Nanobody substitutions against serine acetyltransferase

The target is serine acetyltransferase from Eubacteriales, possibly a single domain of it: MNLYKAGKNLSVYQGVTIGNKGNGSRSEITPTIGDNVSICANATVIGGIKIGNNVVIGAGSVVTKDVPDNCVAYGNPAVLKKR

The starting nanobody, numbered sequentially like the target, is: QVQLQESGGGLVQAGGSLRLSCAASGSTSNILEMGWYRQAPGKLRELVAAIADNGGTIYADSVKGRFTISRDNAKNTVYLQMNSLKAEDTAVYYCNALALRGGRPGIYWGQGTQVTVSS

Modelled complex:
């Protein structure tokens, strides 16, 4: 069972995986996602991480760490870009 | 605002090649990723390839070894070299860009260019 929490206006493209990572409590293994987030095709968002508000996750990116508000997480290897 | 213009689509025989181009104009100072998606009739739009501003690339499994994405940062242009084309590659190909403008992430799309692979 892959439960996650998300705010308003989540857009999820084709082939996206949002799920837990390994063992642990629900808060340690399940993502929490804020408002106005877009997750582009084939991206993976896993673990007990926090995705902030107004975030874009780029195509094919593997996101296993927190993403602050107003960031783009993208590329291979994945990087974070903020204003 | 970012505007994207695709070119290079058309009709090609199976086994042939095409090169798509996509030029970005407008507010292009923070284009972080450019890429190509495609959509065949009755199917969802799917990723083909993407390239980050640092040169990192990502490909769909169905196109690895046949397609190559590249970019010319001076021209804000991304290219998709498509070799060994198959009938299943027939689709409208869309350019996209991820940009950070005034502290706000955005996704921008071109109008699409038709690629048709005949046997």
């Amino acid at each position: 069972m892959n439960l996650y929490k998300a705010g308003k206006n989540l857009s999820v493209y084709q082939g996206v995986t949002i799920g837990n990572k390994g063992n642990g409590s629900r808060s340690e293994i399940t993502p929490t996602i804020g408002d106005n987030v877009s997750i582009c095709a084939n991206a993976t968002v896993i673990g007990g991480i926090k995705i902030g508000n107004n975030v874009v996750i780029g195509a094919g990116s593997v996101v296993t760490k927190d993403v602050p508000d107003n960031c783009v997480a993208y590329g291979n290897p994945a990087v974070l870009k903020k204003r | 605002q970012v505007q994207l213009q695709e070119s290079g689509g058309g009709l090609v025989q199976a086994g042939g090649s095409l090169r798509l181009s996509c030029a970005a104009s407008g507010s292009t100072s923070n284009i972080l990723e450019m890429g190509w998606y495609r959509q065949a009739p009755g199917k969802l739009r799917e990723l083909v390839a993407a390239i980050a501003d640092n040169g990192g690339t990502i490909y769909a499994d169905s196109v690895k070894g046949r397609f190559t994405i590249s970019r010319d940062n001076a021209k804000n242009t991304v290219y998709l070299q498509m070799n060994s084309l198959k009938a299943e590659d027939t689709a409208v190909y869309y350019c996209n860009a991820l940009a950070l403008r005034g502290g706000r992430p955005g996704i921008y799309w071109g109008q699409g260019t038709q690629v048709t692979v005949s046997s």

Every structure and outcome here is a computed prediction, not a laboratory measurement.

Suppose round 1 swaps G103S/R104L/I107L into the binder's CDR3. Is that a predicted upgrade for binding?

Prediction: No, a downgrade from the reference, meaning the best design so far, here the starting one. S103 settles against target R83, L104 reaches target N54, and L107 adds target C40 to the isoleucine's partners, Y13 and V56. However, binder L100 leaves target K82 and binder P105 leaves target C71, so the gains may come at the expense of the loop's overall fit.

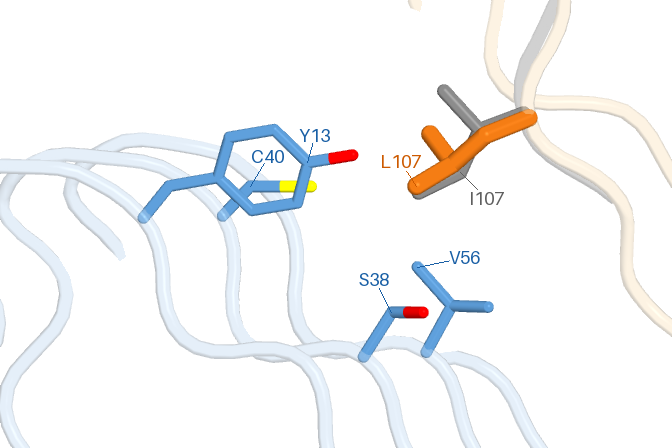
I107L beside target Y13, S38, C40 and V56, with the old side chain gray, the new one orange and target residues blue. In every panel, a dashed line is a polar contact in that particular model; some don't hold up in repeat predictions, and the text doesn't count them.

Is the round 2 variant, A52I/L100H/G103N, a stronger binder in the model?

Prediction: Yes, stronger. In CDR2, the larger I52 still rests against target Y74. In CDR3, H100 keeps the leucine's contacts with target V72, K81 and K82, adds R83 and hydrogen-bonds to the K81 backbone, while N103 hydrogen-bonds to R83. Polar side chains plausibly suit this end of the target, though no substitution can be credited alone. All three enter the reference.

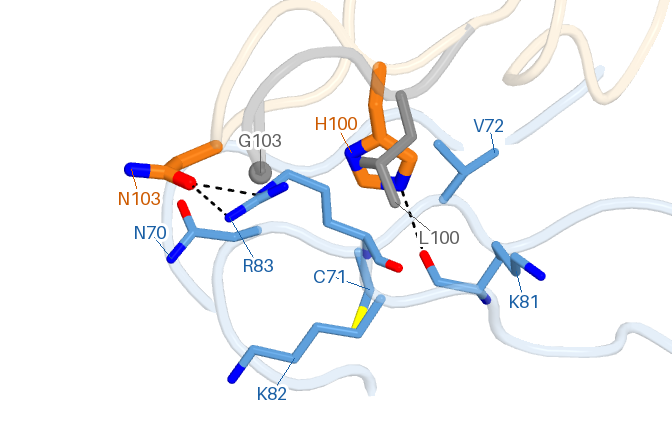
L100H and G103N near target N70, V72, K81, K82 and R83.

Judge round 3, N103S/I107L: does predicted binding drop?

Prediction: Yes, it drops sharply. The shorter S103 loses the hydrogen bond to target R83. L107 trades target V56 for Y13 and C40, while binder L98 shifts from C40 to target V72. Either disturbance could contribute, and the reference stays.

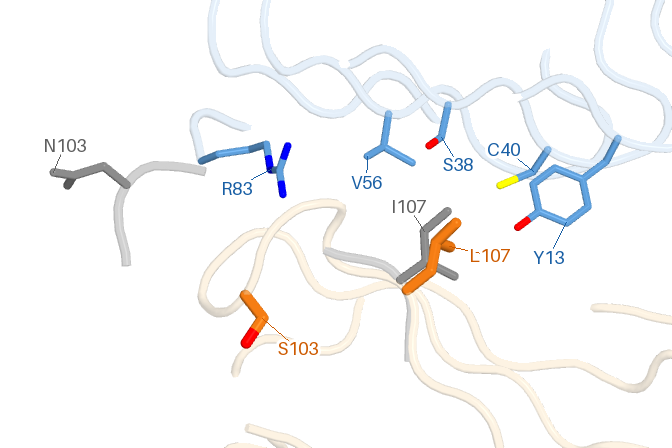
I107L and N103S with target Y13, C40, V56 and R83.

Assuming round 4's L32V/R104L/I107L variant were built, would it be expected to beat the reference?

Prediction: Probably not; it would fall short. In CDR1, L32 spans target V72, Y74 and K81, but the shorter valine reaches only Y74. Binder H100 also loses its bond to the target K81 backbone. L104 gains target N54 and R83, and L107 again exchanges V56 for Y13 and C40, apparently without making up the loss.

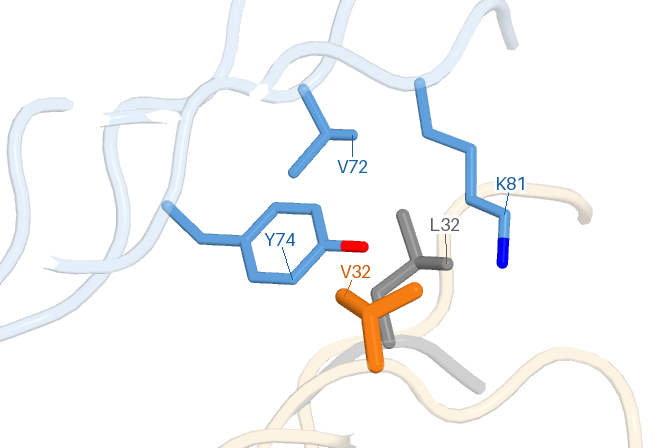
L32V beside target V72, Y74 and K81.

In round 5, is A50R/G102Y likely to make the binder stickier?

Prediction: No, likely far less sticky. The nanobody adopts a different pose. CDR2's small A50 only grazes target A59, whereas R50 hydrogen-bonds to target S11, N36 and the N9 backbone. In CDR3, Y102 loses the glycine's backbone bond to target R83. The bulkier side chains may not fit the original arrangement.

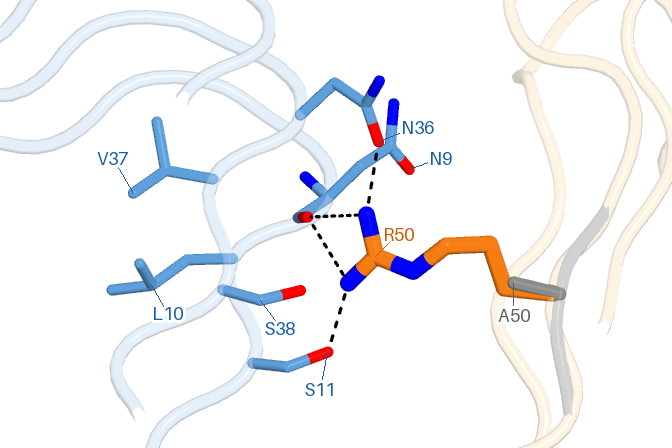
A50R near target N9, S11 and N36, with the old binder laid onto the new pose.

Suppose round 6 swaps in R101D. Is that a predicted upgrade?

Prediction: Yes, an upgrade, and the new reference. Neither side chain at this CDR3 position touches the target steadily, but neighboring H100 moves its hydrogen bond from the backbone of target K81 to that of N70. Direct contacts do not explain the gain. A negative charge may simply suit a loop lying near the target's positive K81, K82 and R83.

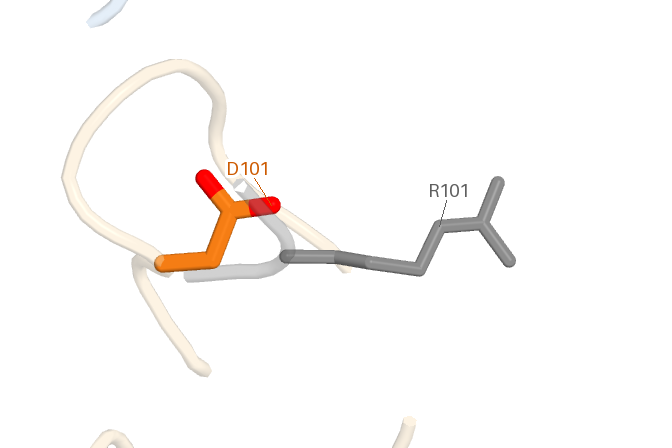
R101D, with the old binder laid onto the new pose and no target residue close enough to draw.

Is round 7's N30D/A99S variant a stronger binder in the model?

Prediction: No, it binds about as well. CDR1 position 30 has no steady target contact before or after, and CDR3 position 99 just brushes target V72 either way. Neither substitution is kept.

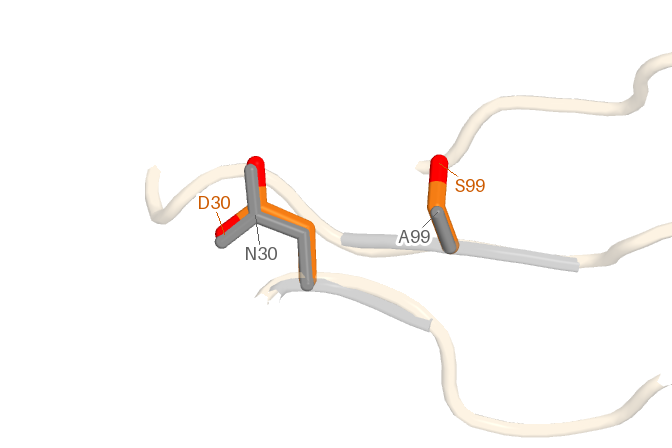
A99S and N30D, with no target residue close enough to draw.

Judge round 8, G102A/N103T/P105N: does predicted binding drop?

Prediction: Yes, steeply. In the reference, CDR3's P105 nestles against target N54, V55, V56, N70, C71 and V72, a patch that asparagine largely abandons. A102 makes no steady contact. T103 gains a backbone bond to target R83, which N103 no longer bonds in the current reference, but binder Y37 and H100 lose their bonds to the target backbone. Losing the proline's snug fit is a plausible cause.

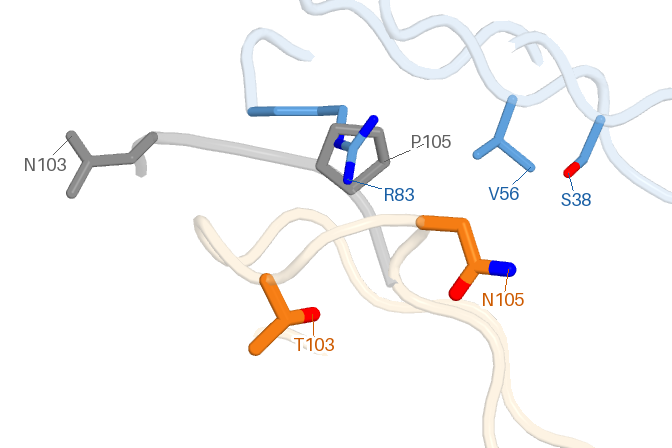
P105N and N103T near target S38, V56 and R83, with the old binder laid onto the new pose.

Assuming round 9's I52D/I58A/P105V variant were built, would it be expected to beat the reference?

Prediction: Probably not; it would fall far short. The model cannot place this binder reliably, so its contacts are unknown. The substitutions alter three nonpolar supports together: I52 against target Y74, I58 against target G60, and P105 on the patch around target V56.

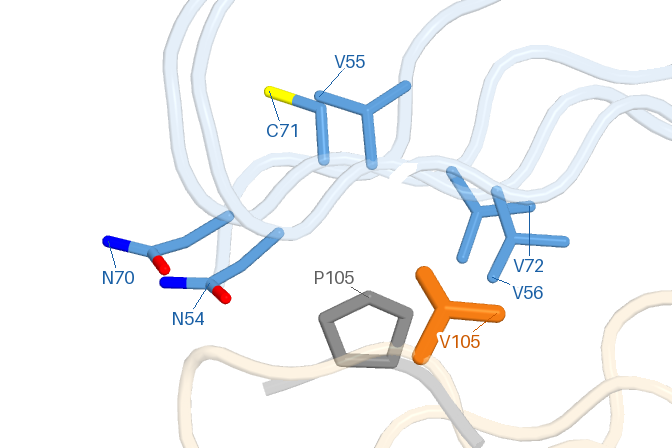
P105V laid onto the earlier pose, near target N54, V55, V56, N70, C71 and V72.

In round 10, is A99S/I107L likely to make the binder stickier?

Prediction: No, likely unchanged. S99 remains at the fringe of target V72. L107 gains target Y13 and C40 but gives up V56, and binder L98 loses C40. This looks like an even exchange, and the reference stands.

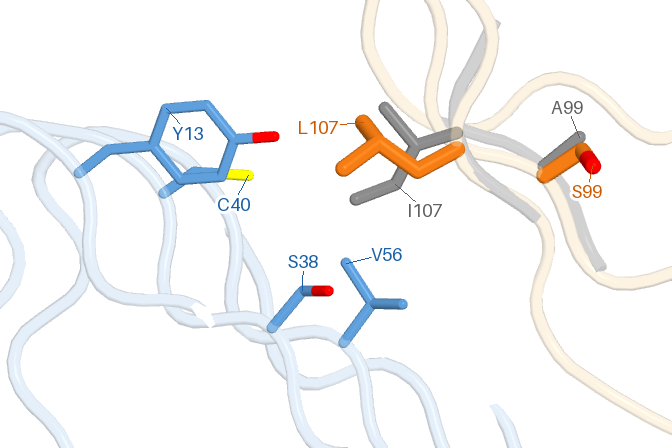
I107L and A99S, with target Y13, S38, C40 and V56.

Suppose round 11 swaps in P105Y. Is that a predicted upgrade?

Prediction: No, a downgrade. Tyrosine keeps target V72 and gains R83, including backbone hydrogen bonds, but leaves the rest of the proline's patch. Binder R104 ends up near the like-charged R83, and framework Y37 loses its bond to target A41. This lone substitution suggests that proline's compact, rigid ring seats the loop better than a large aromatic group.

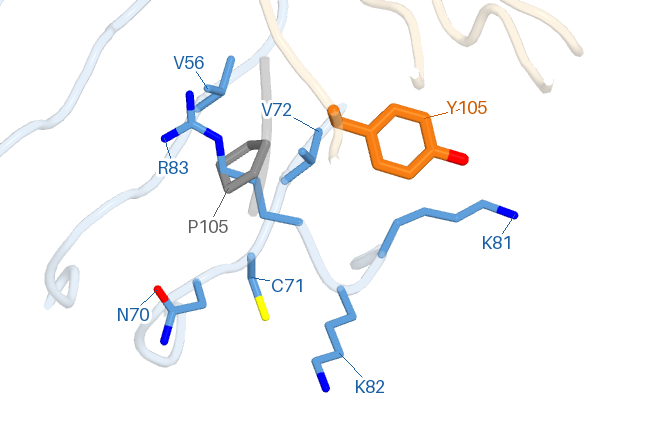
P105Y near target V56, N70, V72 and R83.

Is round 12's N30D/I107L variant a stronger binder in the model?

Prediction: Yes, stronger. D30 forms a salt bridge with target K81, where asparagine had no steady contact. L107 adds target Y13 and C40 while keeping V56, and binder L98 holds on to C40. Each substitution made little difference when paired with A99S, so the benefit may depend on the combination. Both join the reference.

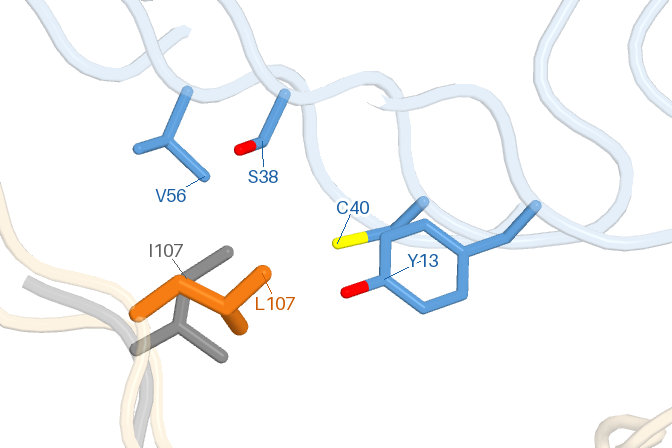
I107L beside target Y13, S38, C40 and V56.

Judge round 13, D30Y/D53N: does predicted binding drop?

Prediction: Yes, by a lot. Y30 forfeits the salt bridge to target K81. In CDR2, N53 preserves the aspartate's contact and hydrogen bond with target Y74. The lost bridge is the more visible explanation, but both substitutions remove a negative charge and their effects cannot be separated.

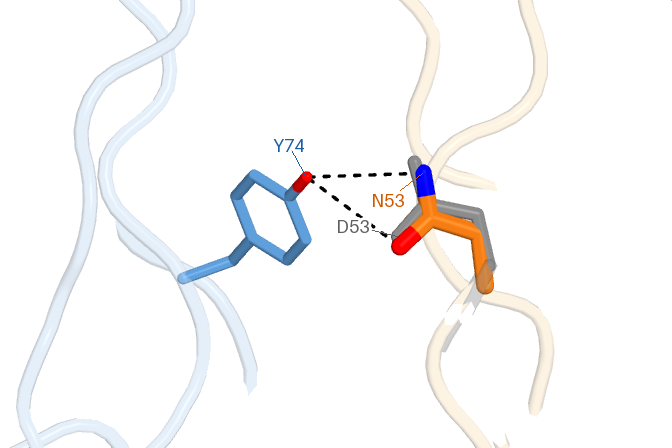
D53N beside target Y74.

Assuming round 14's L98W/H100Q/N103F variant were built, would it be expected to beat the reference?

Prediction: Probably not; it would trail badly. No trustworthy bound arrangement emerges. In the reference, L98 fits against target C40 and V56, H100 bonds to the target N70 backbone, and N103 only skims N70. Tryptophan may crowd the leucine's site, but contacts cannot confirm this.

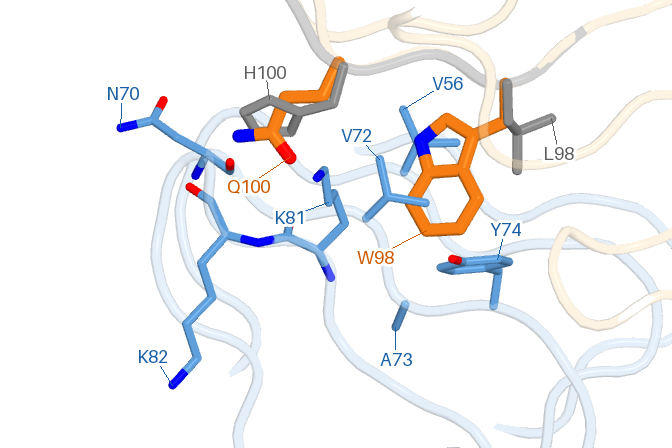
L98W and H100Q laid onto the earlier pose, near target V56, N70, V72, K81 and K82.

In round 15, is P105T/G106D likely to make the binder stickier?

Prediction: No, likely much less sticky. D106 forms a salt bridge with target R83, but T105 leaves the patch around target V56 for V72 and R83. Framework Y37 and L47 also lose their hold on target A41 and A59, respectively. The new charge pair apparently cannot offset the disrupted fit.

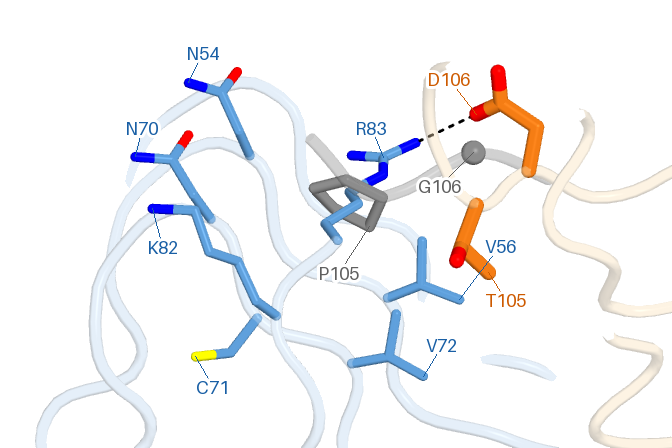
P105T and G106D near target N54, V56, V72 and R83.

Suppose round 16 swaps in L32N. Is that a predicted upgrade?

Prediction: No, a large downgrade. Asparagine retains target V72 and Y74 and even hydrogen-bonds to Y74, but it loses K81, against which binder D30 also stops resting. As with valine in round 4, the site seems to prefer leucine's nonpolar reach across these residues.

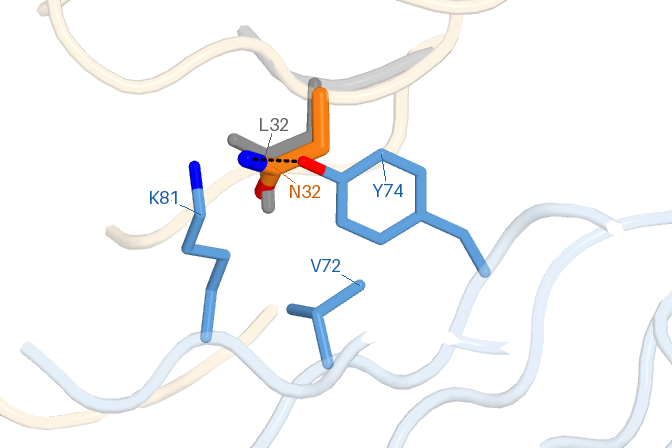
L32N beside target V72, Y74 and K81.

Is round 17's D53G variant a stronger binder in the model?

Prediction: No, it is far weaker. Glycine has no side chain to rest against target Y74 or hydrogen-bond to it, and the salt bridge between binder D30 and target K81 disappears too. This suggests that D53 helps position the binder beyond its own contact.

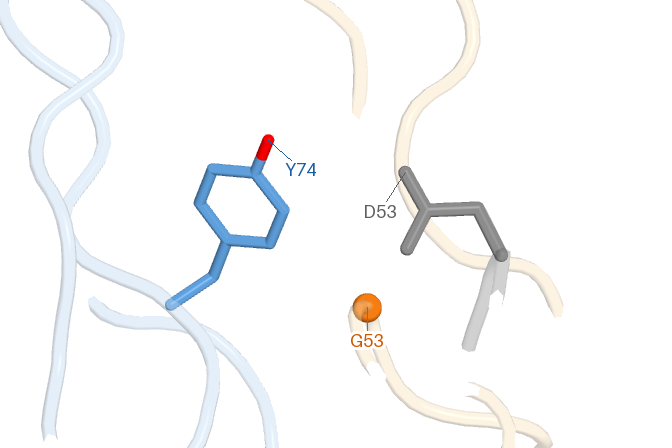
D53G beside target Y74, with the old binder laid onto the new pose.

Judge round 18, A99L/G102L/P105S: does predicted binding drop?

Prediction: Yes, it drops heavily. Neither new leucine finds a steady target contact, and S105 merely grazes target R83, vacating the proline's patch. That fits the other replacements of P105, although the leucines may share the blame.

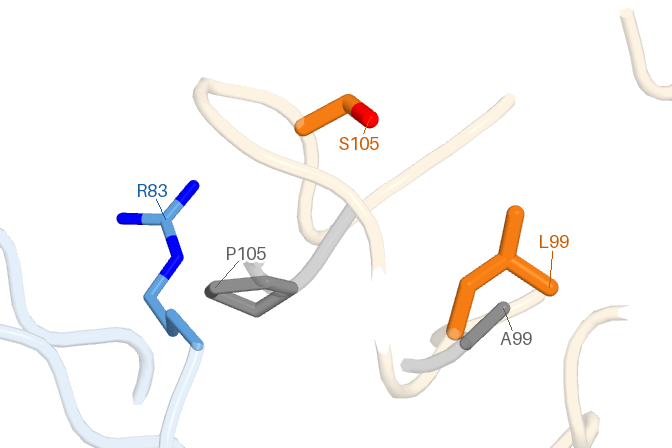
P105S and A99L, with target R83 and the old binder laid onto the new pose.

The best design is the round 12 reference, carrying N30D/A52I/L100H/R101D/G103N/I107L. It has a confidently modelled interface and is predicted to bind far better than the start: QVQLQESGGGLVQAGGSLRLSCAASGSTSDILEMGWYRQAPGKLRELVAAIIDNGGTIYADSVKGRFTISRDNAKNTVYLQMNSLKAEDTAVYYCNALAHDGNRPGLYWGQGTQVTVSS

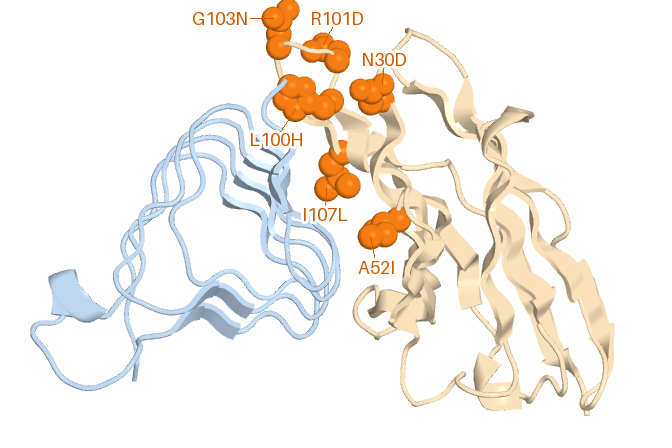
The final complex, with the target pale blue, the binder pale orange and side chains that differ from the start as orange spheres.

For this target, the predictions favor well-fitted nonpolar side chains at the core: binder P105 on the patch around target V56, L98 and L107 against target C40 and V56, and L32 across target V72, Y74 and K81. Binder I52 and D53 meet target Y74, with position 53 apparently needing a side chain that can hydrogen-bond. Binder E33 and Y37 bond to the target backbone at A59 and A41, though neither was varied.

Near the target's positive K81 to R83 stretch, the predictions favor acidic or polar binder residues: D30 for a salt bridge, H100 for close contact and a bond to the target N70 backbone, and D101 nearby. They disfavor replacing P105, shortening L32 or making it polar, and removing the D53 side chain. Bulky residues at binder positions 50, 98 and 102 also fare poorly, though only tested alongside other substitutions. A new hydrogen bond or salt bridge is not expected to pay off when it costs the existing fit.